# Designing a minibinder against a thiamine-binding domain protein

The starting design is a 92-residue minibinder that lays its helix across the target, with its strands adding contacts alongside. The target is a thiamine-binding protein domain-containing protein from the Bacteroidota/Chlorobiota group, possibly just one domain of it.

Target sequence: MDEKVISAEVSFIPIETNNYFEDVNEVLQIIKNAGIQYEINSFSTIVFGEKTKVFGLLRTIFDAMDVNSKFILVAKISNTCGCKIKN

Starting design: GDDDRVNLTVRVRIRRGDEEVTETLKVTGPKDKKAKNPGVLLKSPYVEVDANGNPVETDIEITADSPNVSPELLTAAVSAAKSVVLKYLLDN

The binder's helix meets a helical face of the target (Tyr20, Phe21, Val24, Leu28), a strand (Ser11 to Pro14) and a loop (Ser42, Phe43). All structures and changes in binding here are predicted, not measured. Each trial makes its mutations in the template, the best binder so far.

## Trial 1

Could Thr75Ile + Ser79Ala weaken the interaction with the target? Unlikely; the pair is predicted to strengthen it and becomes the template.

In the binder's helix, Ile75 gives up threonine's hydrogen bond to the target's Asn41 backbone, but rests against Asn41 and Ser42 as well as Val24 and Leu28. Ala79 loses serine's bond to the target's Phe12 backbone and only grazes its surroundings. The binder's Ser83 switches its bond from the target's Pro14 to Tyr20. Broader nonpolar packing may outweigh the lost bonds, though neither mutation is tested alone.

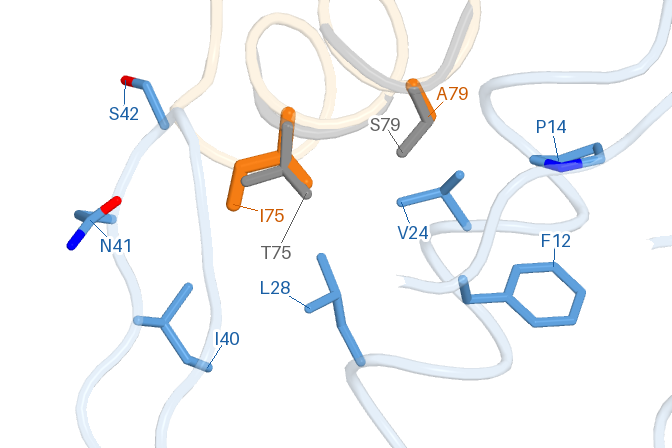
Thr75Ile + Ser79Ala near the target's Phe12, Val24, Leu28 and Asn41, with old side chains gray, new ones orange and target residues blue. The close-ups each come from a single predicted structure, whose polar contacts are dashed; the text counts only contacts that most of the models share.

## Trial 2

Is Ala76Arg + Ser83Arg harmful or helpful? Very harmful, the prediction suggests.

The binder's Ala76 nestles among the target's Tyr20, Phe21 and Val24, while Ser83, further along the helix, bonds to Tyr20. The variant cannot be placed reliably on the target. A long, charged arginine probably fits poorly in alanine's hydrophobic niche.

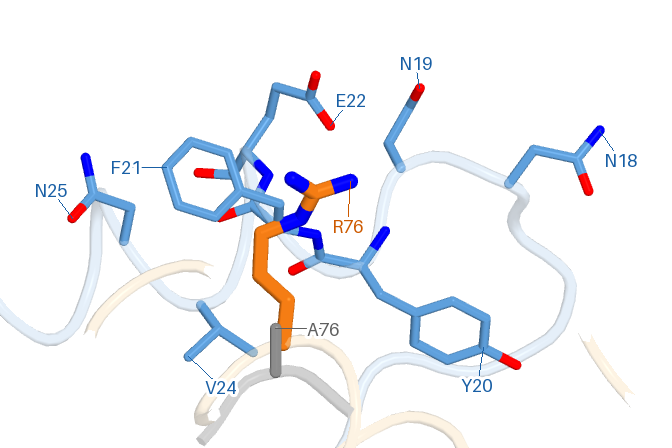
Ala76Arg, laid onto the template's pose, beside the target's Tyr20, Phe21 and Val24.

## Trial 3

How does Val27Tyr + Ser44Leu rate as a change to binding? Most likely very harmful.

On the binder's second and third strands, Val27 touches the target's Tyr20 and Ser44 its Phe43. With both enlarged, no trustworthy binding arrangement emerges. Crowding against those rings is possible, but there are no new contacts to confirm it.

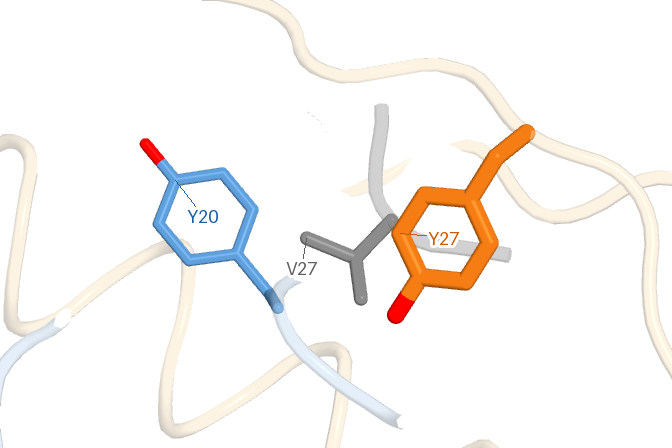
Val27Tyr, laid onto the template's pose, beside the target's Tyr20.

## Trial 4

If the binder carried Leu73Phe + Val78Tyr, would it bind more strongly? No, binding is predicted to weaken sharply.

These helix positions keep their target partners, Phe21 and Phe43 respectively, while the binder's Leu74 loses the target's Ser42. The added rings find nothing new and may simply be too bulky.

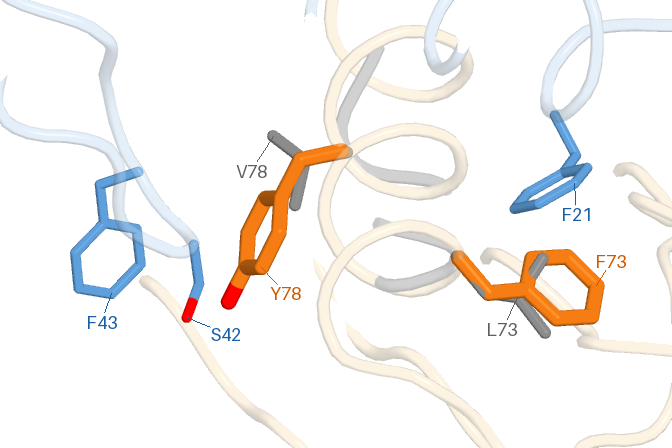
Leu73Phe + Val78Tyr with the target's Phe21, Ser42 and Phe43.

## Trial 5

Could Ala79Met + Ala80His weaken the interaction? Yes, it likely weakens it greatly.

Met79 reaches the target's Ser11, Phe12 and Val24, where alanine makes only light contact. His80 meets the target's Tyr20 as alanine does, but the binder's Val27 loses that ring. Larger side chains here may prop the helix away from its preferred seat.

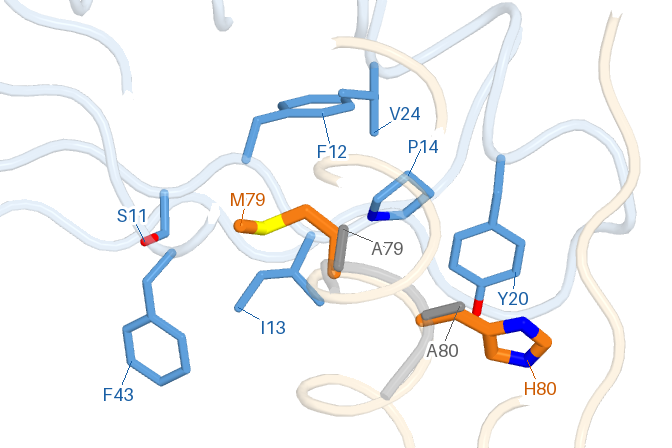
Ala79Met + Ala80His among the target's Ser11, Phe12, Tyr20 and Val24.

## Trial 6

Is Leu74Ser + Lys82Ile harmful or helpful? Strongly harmful, according to the prediction.

Ser74 stays against the target's Ser42 and adds a bond to its backbone. Ile82 keeps contact with the target's Ile13 but cannot make lysine's hydrogen bonds to Ser11 and the Phe43 backbone. Losing that polar tip plausibly costs more than the serine returns.

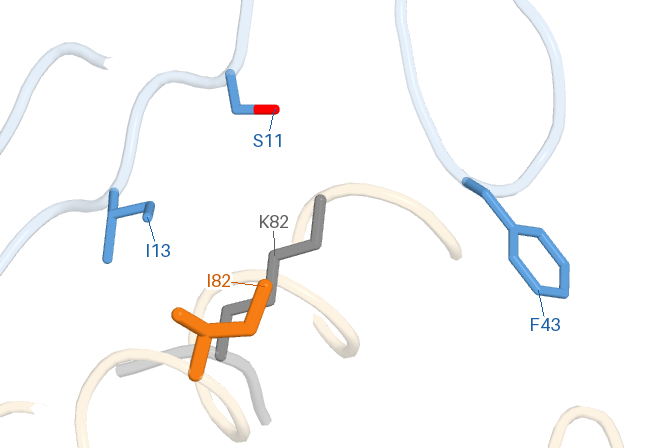
Lys82Ile beside the target's Ser11, Ile13 and Phe43.

## Trial 7

How does Val27Phe + Leu73Trp rate for binding? Very harmful, most likely.

On the binder's strand, Phe27 still meets the target's Tyr20, and on its helix, Trp73 still meets the target's Phe21. The unchanged partners leave the drop unexplained, but pairing ring with ring is evidently no guarantee of a better fit.

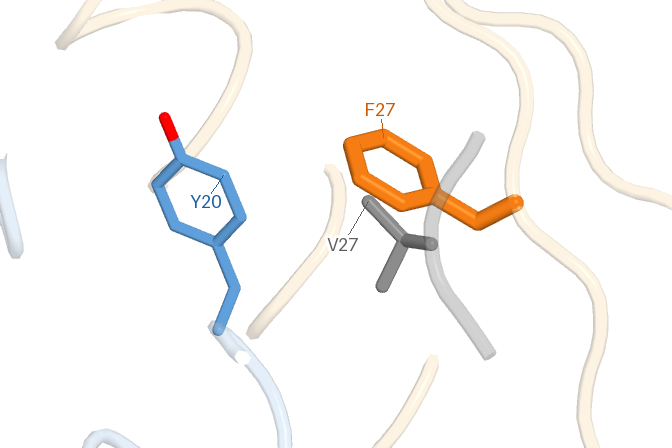
Val27Phe next to the target's Tyr20.

## Trial 8

Would Ser44Val + Glu72Lys make binding stronger? No, it is expected to become much weaker.

Glu72, early in the binder's helix, forms a salt bridge with the target's Lys32. Lys72 retains the target's Leu28 and bonds to Asn25, but puts a positive charge near Lys32, so repulsion is a likely cost. Val44 stays on the target's Phe43, while the binder's Leu42 loses it.

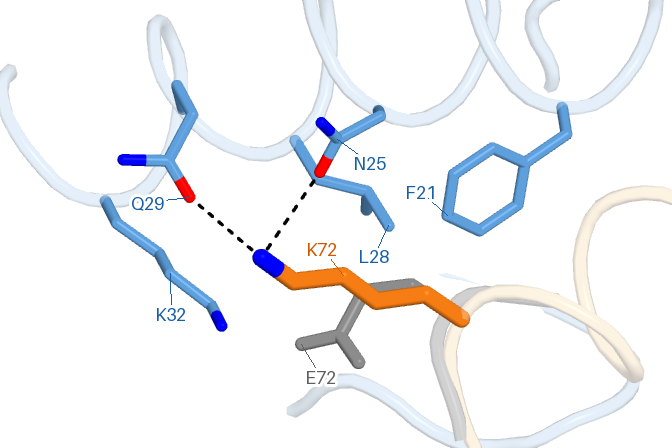
Glu72Lys near the target's Asn25, Leu28 and Lys32.

## Trial 9

Could Leu74Val + Ala79Arg weaken the interaction? Yes, and probably by a wide margin.

The shorter Val74 hardly reaches the target's Ser42. Arg79 lies against the target's Val24 and bonds to the Ser42 backbone, while the binder's Ile75 loses Val24 and its Leu86 loses the target's Ile72. Arginine seems to win its contacts at the expense of existing packing.

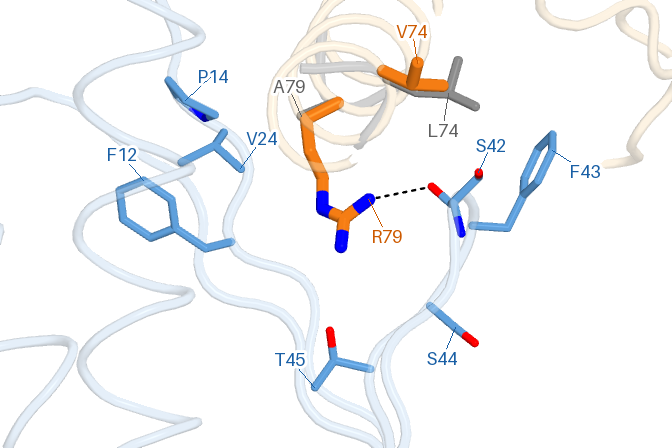
Leu74Val + Ala79Arg with the target's Val24, Ser42 and Phe43.

## Trial 10

Is Val78Ala + Lys82Leu harmful or helpful? Harmful, by the prediction.

Ala78 keeps valine's contact with the target's Phe43 and adds Ser42. Leu82 touches the target's Ile13 and Phe43 but, like isoleucine, forfeits lysine's hydrogen bonds. The binder's Leu74 and Ile75 also slip off the target's Ser42. Hydrophobic contact alone appears a poor replacement for lysine.

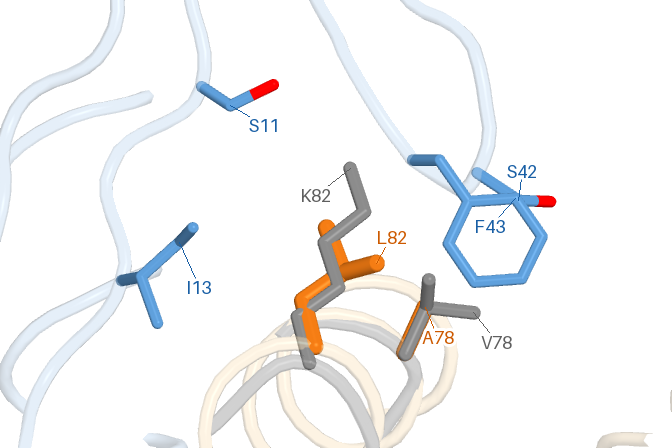
Val78Ala + Lys82Leu with the target's Ser11, Ile13, Ser42 and Phe43.

## Trial 11

How does Leu25Lys + Ala80Phe rate for binding? Harmful, most likely.

Position 25, on the binder's second strand, has no lasting target contact in either form. Phe80 meets the target's Tyr20, and the binder's Val27 loses it, as happens with His80. Bulk at 80 may displace that contact, although Lys25 could also disturb the binder's fold.

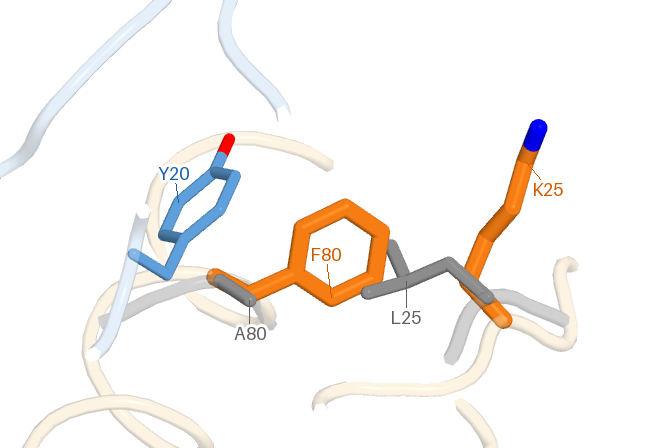
Leu25Lys + Ala80Phe with the target's Tyr20.

## Trial 12

If the binder carried Val78Gly + Ala79Thr, would binding get stronger? No, the prediction is far weaker binding.

Gly78 all but loses valine's contact with the target's Phe43. Thr79 presses on the target's Pro14 and Val24, while the binder's Ile75 loses Val24 and its Ala76 loses Tyr20. Glycine and threonine both favor helices less than alanine does, which may compound the altered packing.

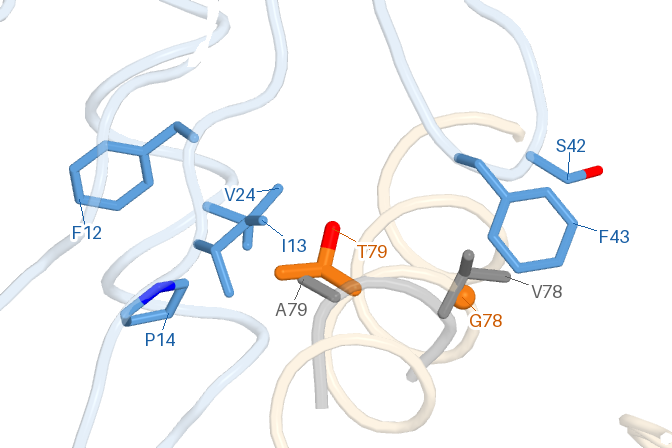
Val78Gly + Ala79Thr near the target's Pro14, Val24, Ser42 and Phe43.

## Trial 13

Could Leu74Glu + Ile75Gln weaken the interaction? Unlikely; the pair should strengthen predicted binding, and it becomes the template.

Glu74 keeps leucine's contact with the target's Ser42 and adds a hydrogen bond to it. Gln75 gives up the target's Val24 but stays on Leu28, and bonds to Thr45 and the backbones of Asn41 and Ser44. The binder's Ser83 bonds to the target's Pro14 backbone again. Long polar side chains seem to suit this stretch, since they can pack with their stems and bond with their tips, though the credit cannot be divided.

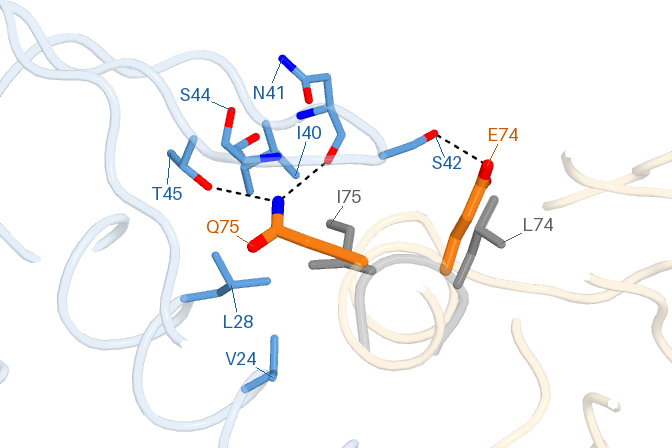
Leu74Glu + Ile75Gln beside the target's Leu28, Asn41, Ser42, Ser44 and Thr45.

## Trial 14

Is Ala76Met + Lys82Glu harmful or helpful? Severely harmful in the prediction.

No dependable complex is found. Methionine may overfill alanine's space among the target's Tyr20, Phe21 and Val24. Glutamate reverses the charge at 82 and cannot donate lysine's bond to the target's Phe43 backbone. Either could be responsible.

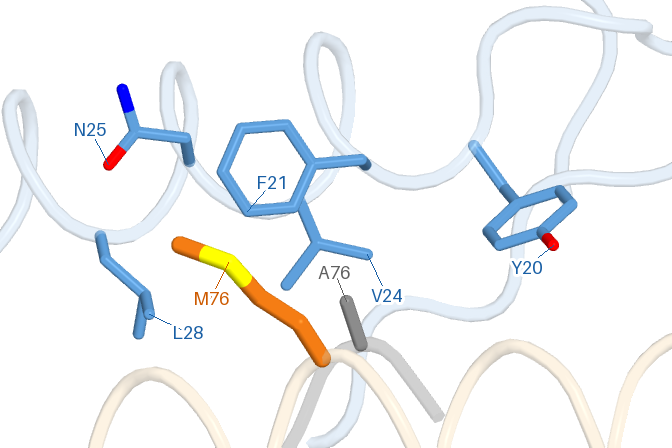
Ala76Met with the target's Tyr20, Phe21 and Val24.

## Trial 15

How does Pro30Ser + Ala76Leu rate for binding? Most likely highly damaging.

Pro30, on the binder's second strand, rests against the target's Phe21, which Ala76 also touches. The variant's placement is again uncertain. Leucine is nonpolar like alanine, so size is the likelier problem at 76, though losing proline's ring may also matter.

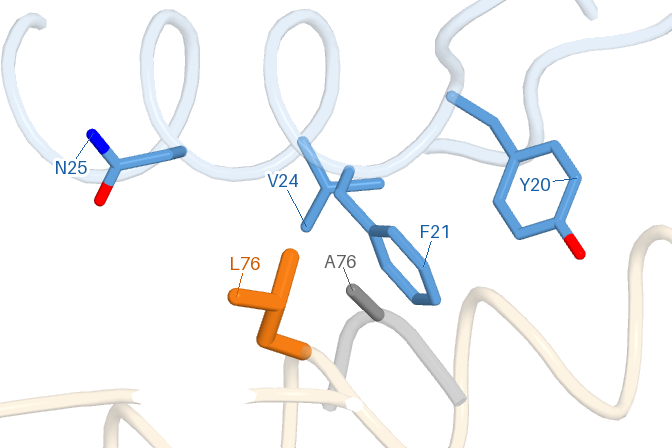
Ala76Leu beside the target's Tyr20, Phe21 and Val24.

## Trial 16

Would Val78Leu + Ala80Leu make binding stronger? No, a large loss is predicted.

Leu78 keeps the target's Phe43 but loses valine's contact with Ser42. Leu80 stays on the target's Tyr20, and once more the binder's Val27 loses that ring. Even moderate extra bulk seems to disturb the fit.

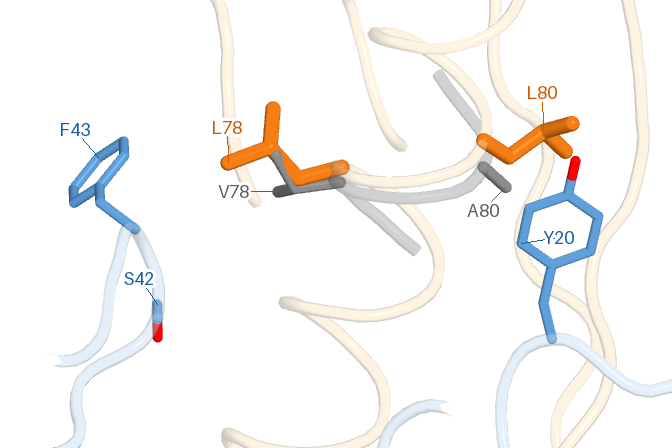
Val78Leu + Ala80Leu with the target's Tyr20, Ser42 and Phe43.

## Trial 17

Could Ser44Tyr + Ala80Phe weaken the interaction? Yes, it likely weakens it.

Tyr44 takes over serine's contact with the target's Phe43, which the binder's Leu42 loses. Phe80 likewise meets the target's Tyr20 while the binder's Val27 loses it. Each ring appears to displace a neighbor instead of extending the interface.

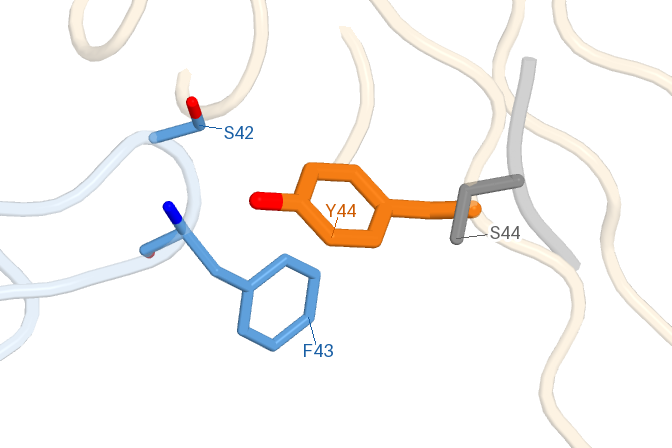
Ser44Tyr near the target's Ser42 and Phe43.

## Trial 18

Is Ile60Pro + Ala76Phe harmful or helpful? Very harmful, as modelled.

Ile60, on the binder's fourth strand, touches the target's Phe43, and Ala76 faces the target's Tyr20, Phe21 and Val24. The variant finds no convincing position. Proline may disrupt the strand's backbone bonding, and phenylalanine probably overfills the niche at 76.

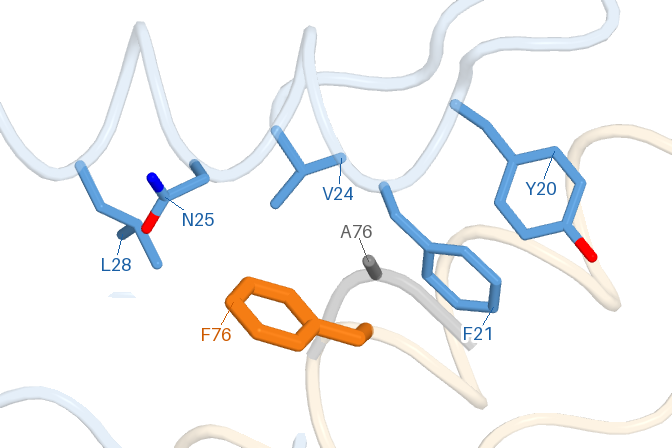
Ala76Phe among the target's Tyr20, Phe21 and Val24.

## Trial 19

How does Gln75Thr + Ser83Thr rate for binding? Most likely a large setback.

Thr75, the starting residue, regains the target's Val24 and keeps Leu28 and the Asn41 backbone bond, but loses glutamine's bonds to Ser44 and Thr45. Thr83 retains the bond to the target's Pro14 backbone and trades Tyr20 for Ile15. Threonine's shorter reach at 75 is a plausible cause, though 83 may contribute.

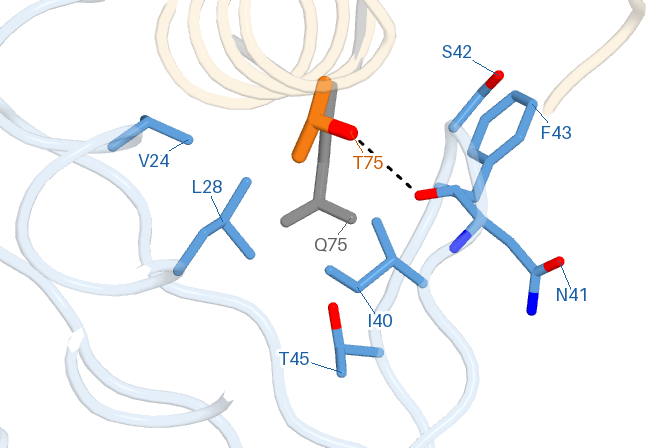
Gln75Thr with the target's Val24, Leu28, Asn41 and Thr45.

## What this target wants from a binder

The best design comes from trial 13 and carries Leu74Glu + Thr75Gln + Ser79Ala relative to the start. It is predicted to bind better than the start, with a confidently modelled interface.

Final design: GDDDRVNLTVRVRIRRGDEEVTETLKVTGPKDKKAKNPGVLLKSPYVEVDANGNPVETDIEITADSPNVSPELEQAAVAAAKSVVLKYLLDN

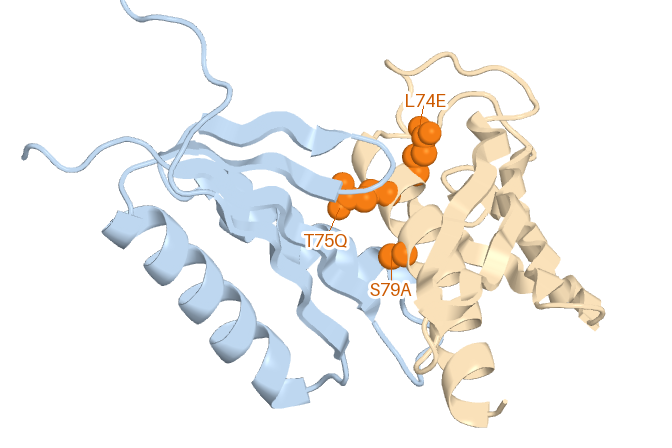
The final complex, with the target pale blue, the binder pale orange and side chains that differ from the start as orange spheres.

Because mutations come in pairs, preferences at single positions are inferences. The predictions favor a close-lying helix with alanine at binder positions 76, 79 and 80, facing the target's Tyr20, Phe21 and Val24. Every variant enlarging 76 lacks a reliable pose, and every one enlarging 80 loses the contact between the binder's Val27 and the target's Tyr20.

Around these alanines, the predictions favor polar side chains that reach specific partners. The binder's Glu74 and Gln75 bond along the target's Asn41 to Thr45, its Glu72 pairs with the target's Lys32, and its Lys82 bonds to the target's Ser11 and Phe43 backbone. The binder's small Ser83 serves the target's Pro14 backbone.

The target's rings are best met, in these predictions, by the modest side chains already present: the binder's Val27 on Tyr20, Pro30 and Leu73 on Phe21, and Leu42, Ser44, Ile60 and Val78 on Phe43. The changes to avoid are added bulk at the three alanines, new aromatics against those rings, glycine or proline within the helix or strands, and loss of the charged groups at 72 and 82.